Side-chain edits in a minibinder designed against a plant BRCT domain-containing protein

A loop phenylalanine, directly following a proline, marked the site on the target, a BRCT domain-containing protein from flowering plants (Mesangiospermae). The site also took in one face of a helix and several strands, both rich in nonpolar side chains. The binder was a helical miniprotein of 74 residues. All structures and binding effects described here were computed, and none was measured.

Target sequence, possibly a single domain of the protein: MRSSSASTAVTESRAESRAIGPFSGLIICVTGLSKEARMQVMKATEKLGGTYSPQLHPHCTHLVHALKHGSKNGLSIVTLGWIVDSVKNKG

Starting binder sequence: SPPLSPAEIRRNARIFTILSRTVHDGIRKYRAEGKSKEEIERIVSREVERVGRREKAHPGIVSFIKLLLPLFLQ

Co-folded model of the target and the binder:
Amino acid sequence: MRSSSASTAVTESRAESRAIGPFSGLIICVTGLSKEARMQVMKATEKLGGTYSPQLHPHCTHLVHALKHGSKNGLSIVTLGWIVDSVKNKG
Amino acid sequence: SPPLSPAEIRRNARIFTILSRTVHDGIRKYRAEGKSKEEIERIVSREVERVGRREKAHPGIVSFIKLLLPLFLQ
């Protein structure tokens, strides 16, 4: 179709759709949030280079969880697995 | 641009945890003081920005945490 598909600006107007970012390597699961809130977290996660997971599975690195349960309120972010071992080195 | 090293990934994850804790602790503190949701959001947002600067956090992490802030207030 176009032999010199250089940067006419049509084909690469979305060059930054999947950037490598600070969440590269992270797999973030979201539970207990409204559909709207989950969509917001998903979009922001992927924009930062992370992977959004609608369900918790063994390879998730973080769980974003809203609890409305007794004395627990607000939003909880739990660091899972291998990241916990690296961050929590104080005994 | 090149992919992040494992050390960079761990550093960013650690900063994410620090800023998340800043939000969580701030909300709990200011709720106990009786501040409104609007006041808490303003104050904690400023604290997140200050901590993010101190830790040299990627701006995207700071923005992500500020996205979470109103969800924490619900």

Each mutant was made from, and compared with, the working design, meaning the best binder up to that point. All edits were in the binder.

(1) R14T+L67I was predicted to be neutral and was not kept. Binder position 14, in helix 1, had no stable contact with the target as either arginine or threonine. In helix 3, Ile67 lay against target Gln40 as its isomer leucine had. Binder Leu68 lost its contact with target Leu75 at no evident cost.

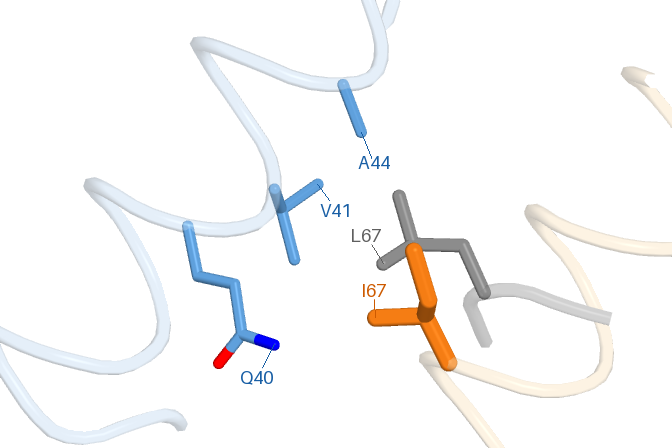
The L67I edit near target Gln40, Val41 and Ala44, with the old side chain in gray, the new one in orange and target residues in blue. In every panel, a dashed line is a polar contact in that particular model; the discussion ignores those that don't recur across predictions.

(2) With F16S, computed binding went down sharply. Binder Phe16, in helix 1, had rested against target Phe23, His62 and Ile77, whereas serine only grazed Phe23. The binder shifted, and its Leu68 parted from target Leu75. A small polar side chain probably could not fill the largely nonpolar space that the ring had occupied.

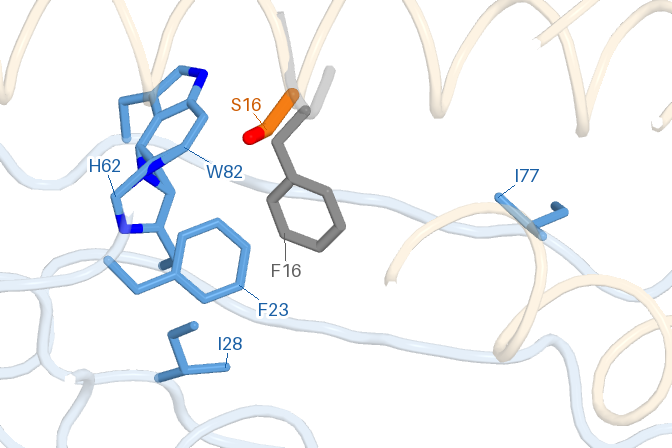
The F16S edit with target Phe23, Ile28, His62 and Ile77.

(3) L71K left the modelled interaction about as strong as before and was not adopted. Binder Leu71, in helix 3, had touched target Ala37. Lysine also reached target Leu33, Gln40 and Val41, and formed a hydrogen bond to Gln40. However, the pose changed and binder Leu68 lost target Leu75, so gains and losses may have cancelled.

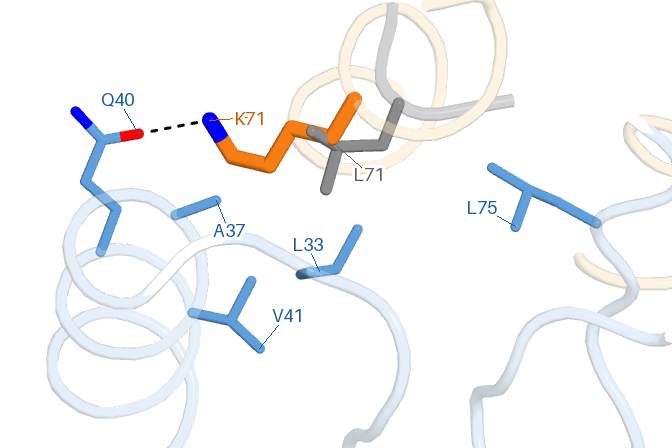
The L71K edit among target Leu33, Ala37, Gln40 and Val41.

(4) S20T came out level in the prediction, and the working design stayed the same. Serine and threonine at this helix 1 position both sat against target Ile77. Neither the added methyl group nor a new contact between binder Leu71 and target Leu33 made a discernible difference.

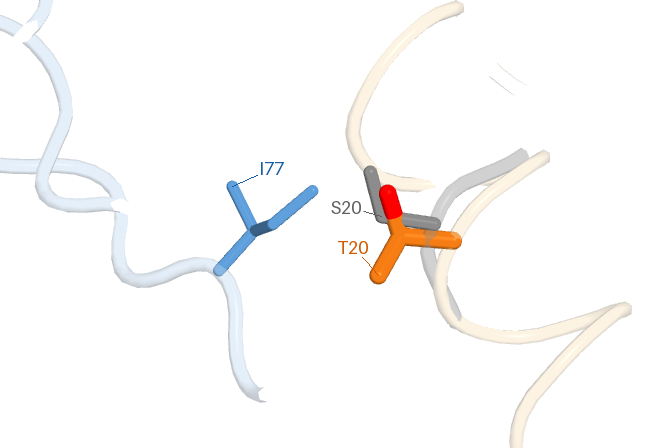
The S20T edit beside target Ile77.

(5) N12K underperformed severely in silico. Binder Asn12, in helix 1, had lain against target Pro22 and made a hydrogen bond to its backbone. The lysine mutant could not be placed reliably on the target. A short amide is well suited to bonding with a backbone carbonyl at close range, and the longer, charged lysine presumably could not reproduce that geometry.

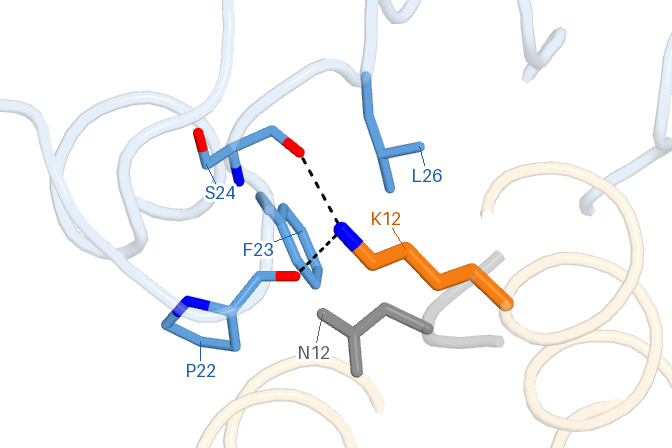
The N12K edit with target Pro22, Phe23, Ser24 and Leu26.

(6) The modelled interaction got weaker with H58N+G60A. Asn58, in a binder loop, kept the contact that histidine had made with target Pro22. In helix 3, Ala60 settled against target Leu48, which glycine had only brushed. These contacts did not explain the decline, and neither edit was tested alone.

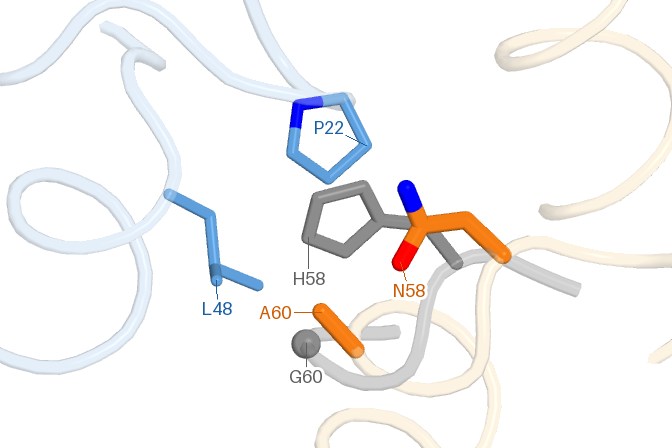
The H58N+G60A edits with target Pro22 and Leu48.

(7) F16Y was predicted to be strongly deleterious. Where binder Phe16 had fitted against target Phe23, His62 and Ile77, tyrosine gave no dependable arrangement of the complex. The two residues differ only by a hydroxyl group, which suggested that this space lacked either the room or a hydrogen-bonding partner for a polar tip on the ring.

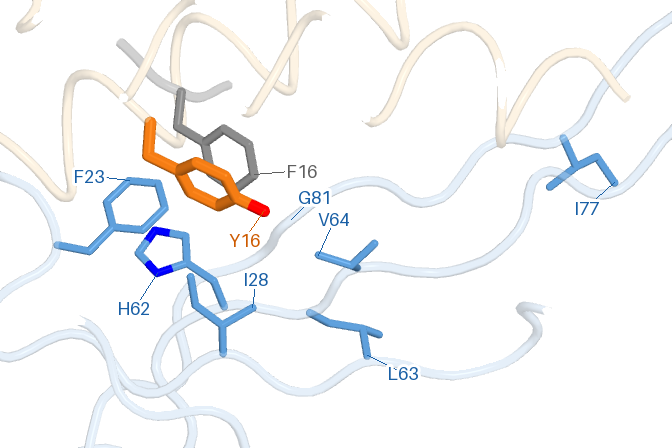
The F16Y edit with target Phe23, Ile28, His62, Val64 and Ile77.

(8) T17D+F64N came out far behind in the prediction, and its placement on the target was uncertain. Binder Thr17 had formed a hydrogen bond to target Thr79. Binder Phe64, in helix 3, had spanned target Phe23 and the helical face formed by Val41, Ala44, Thr45 and Leu48. Replacing that ring with a small amide was a plausible cause, although the new charge at position 17 could also have contributed.

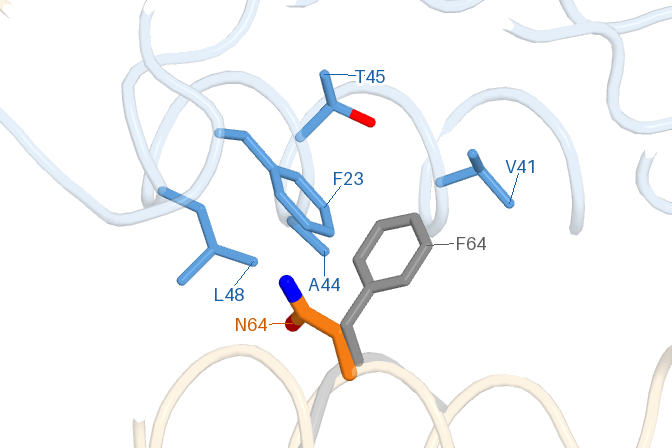
The F64N edit, with the mutant laid onto the earlier design's pose, near target Phe23, Val41, Ala44, Thr45 and Leu48.

(9) Computed binding was essentially unchanged by R10S, which was not carried forward. Binder Arg10, in helix 1, had made no lasting contact, while serine touched target Val87. Binder Leu68 again lost target Leu75. The arginine therefore seemed to contribute little to the interface.

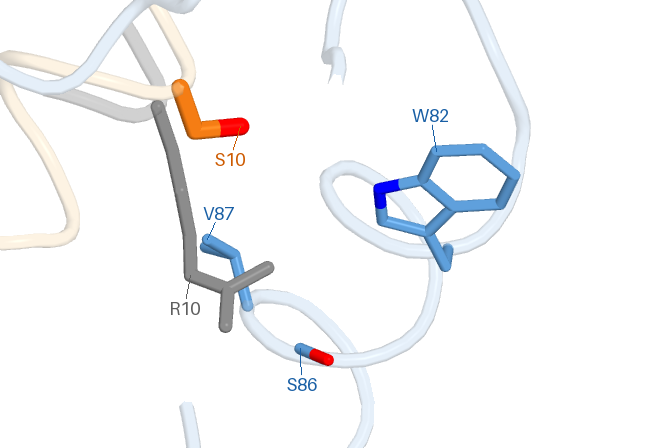
The R10S edit near target Trp82, Ser86 and Val87.

(10) P2K+L4Q underperformed in silico. In the binder's N-terminal loop, Pro2 had skimmed target Ile20, and lysine found no regular partner. Gln4 retained the contacts of Leu4 with target Pro22 and Ser24 and added hydrogen bonds to their backbones. Those bonds may not have repaid the cost of removing water from the amide, or losing proline may have loosened the loop; the mutant did not separate these possibilities.

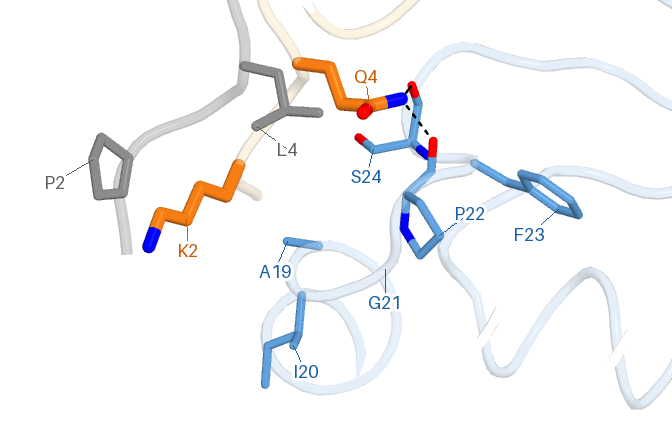
The P2K+L4Q edits along the target segment from Ala19 to Ser24.

(11) With F64Y, computed binding went up, and this mutant became the working design. Binder Tyr64 preserved the ring's contacts with target Phe23, Val41, Ala44, Thr45 and Leu48 and added a hydrogen bond to Thr45. Binder Leu68 also gained target Val41, and binder Leu71 gained target Leu33. The hydroxyl probably helped here, unlike at position 16, because it found a polar partner without disturbing the nonpolar fit.

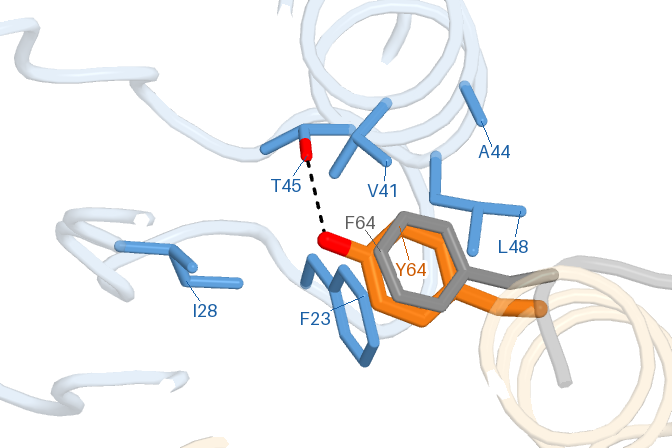
The F64Y edit with target Phe23, Val41, Ala44, Thr45 and Leu48.

(12) F16W+L68M made the modelled interaction much weaker. In the working design, Phe16 touched target Phe23, Ile28 and His62; tryptophan kept these and reached Val64 as well. Binder Leu68 had sat against target Val41, whereas methionine made only glancing contact with Val41 and Val64. Crowding by the larger ring, a looser fit at position 68, or both could have been responsible.

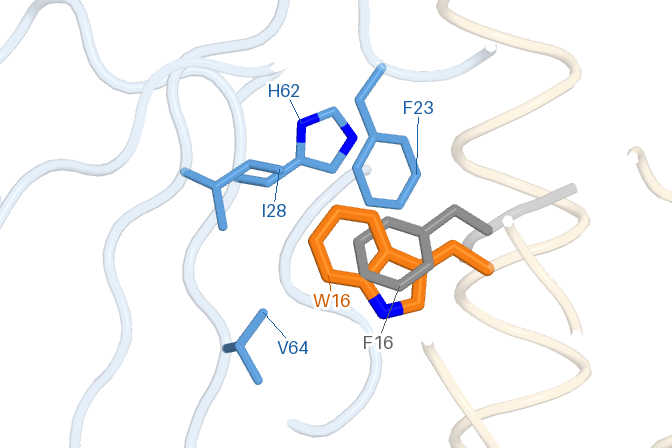
The F16W edit with target Phe23, Ile28, His62 and Val64.

(13) R10L+A13D was predicted to be deleterious. Binder Leu10 met target Val84, where arginine had held no stable contact. Binder Ala13 had lain against target Leu26, but aspartate instead contacted target His62 and formed a hydrogen bond to it. Trading a small nonpolar contact for a partly buried charge may have cost more than the bond returned, though the leucine could not be excluded as a cause.

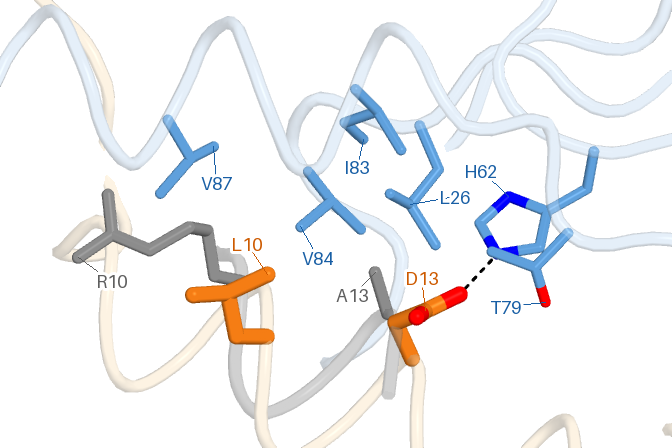
The R10L+A13D edits with target Leu26, His62, Thr79 and Val84.

(14) S20T+P70K came out ahead in the prediction, and both edits joined F64Y in the working design. Binder Thr20 touched target Ile77 as serine had, and position 70 made no persistent contact before or after. New contacts appeared elsewhere: binder Arg31 with target His69, binder Leu71 with target Gln40, and binder Phe72 with target Val30. Proline disrupts helical hydrogen bonding, so its removal may have let helix 3 seat better. S20T alone had been neutral, but in an earlier background, and the gain could not be assigned to either edit.

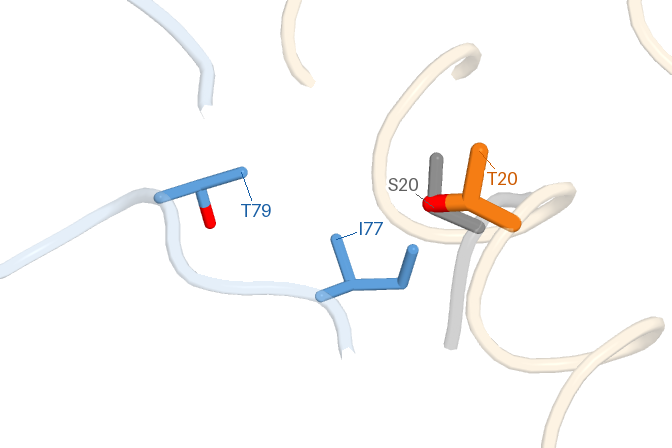
The S20T edit with target Ile77 and Thr79.

(15) R21Y performed on a par with the working design in silico and was not retained. Binder Arg21, in helix 1, had only brushed target Ile77, and tyrosine made similarly faint contact with Ile77 and Thr79. The position appeared to lie at the rim of the interface, where an aromatic ring had little to engage.

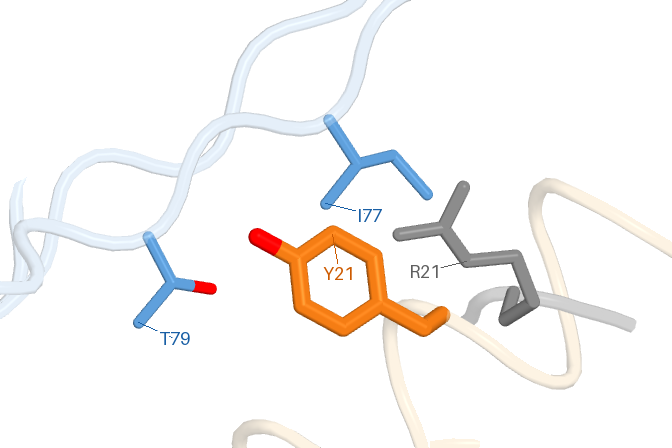
The R21Y edit near target Ile77 and Thr79.

(16) F16L was predicted to be neutral, so phenylalanine stayed. Binder Leu16 maintained the contacts with target Phe23, Ile28 and His62, losing only Val64. Set beside the serine and tyrosine mutants, this implied that the position needed a fairly large, wholly nonpolar side chain, which did not have to be aromatic.

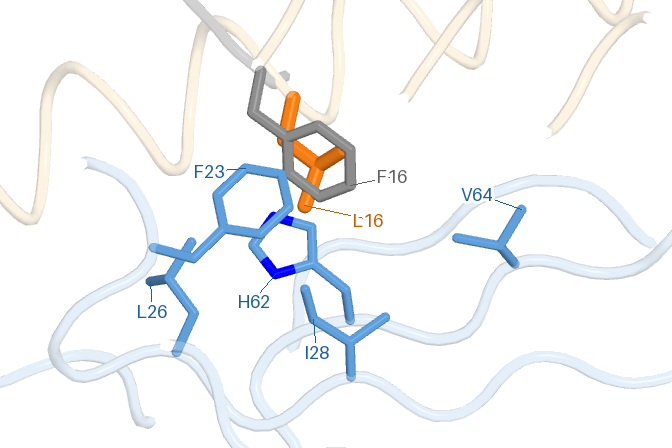
The F16L edit with target Phe23, Leu26, Ile28, His62 and Val64.

(17) Computed binding went down steeply with F16E+T20D. Binder Glu16 formed a hydrogen bond to target His62 but gave up the nonpolar contacts with Phe23, Ile28 and Val64. Binder Asp20 lost target Ile77 and scarcely reached Val78. The binder moved, separating its Leu4 from target Ser24 and its Asn12 from target Pro22, backbone hydrogen bond included. Carboxylates were probably a poor match for this largely hydrophobic surface, although their individual effects were not resolved.

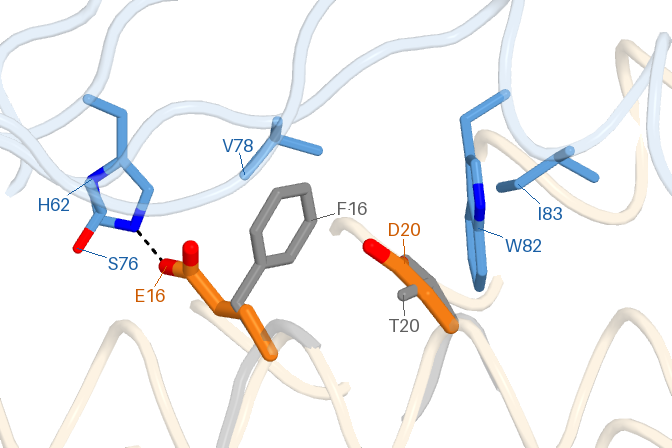
The F16E+T20D edits, with the old binder laid onto the new pose, near target His62, Ser76 and Val78.

The best design overall was mutant 14, which carried S20T+F64Y+P70K relative to the start. It came out far ahead of the starting binder in the prediction, and its interface was modelled with confidence.

Final binder sequence: SPPLSPAEIRRNARIFTILTRTVHDGIRKYRAEGKSKEEIERIVSREVERVGRREKAHPGIVSYIKLLLKLFLQ

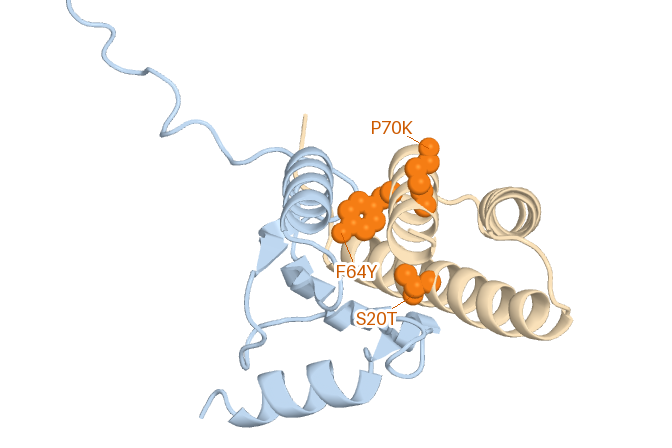
The whole final complex, with the target in pale blue, the binder in pale orange and the side chains that differ from the start as orange spheres.

Taken together, the predictions favored a binder that met target Phe23 with large hydrophobic side chains from both helix 1 and helix 3. At binder position 16 they favored phenylalanine or leucine, facing target Phe23, Ile28 and His62. At binder position 64 they favored tyrosine, which covered the target helix and bonded to Thr45. At binder position 12 they strongly preferred asparagine, bonded to the backbone of target Pro22, over lysine. Binder Leu4, Ala13, His58 and Leu68 supported this core but were changed only in paired edits, and Ile61 and Phe72 added nonpolar contacts that were never varied. Thr20 and Lys70 were favored as a pair, while binder positions 10, 14, 21, 67 and 71 each tolerated a substitution.

The predictions disfavored serine or tyrosine at binder position 16. On the weaker evidence of paired edits, they also disfavored tryptophan there, a small amide at position 64, and acidic residues along the contact face of helix 1 at positions 13, 16, 17 and 20. Extra hydrogen bonds were no guarantee of stronger predicted binding: the bond from Tyr64 came with the existing nonpolar contacts intact, whereas bonds gained at the expense of a nonpolar side chain appeared only in mutants that came out level or behind.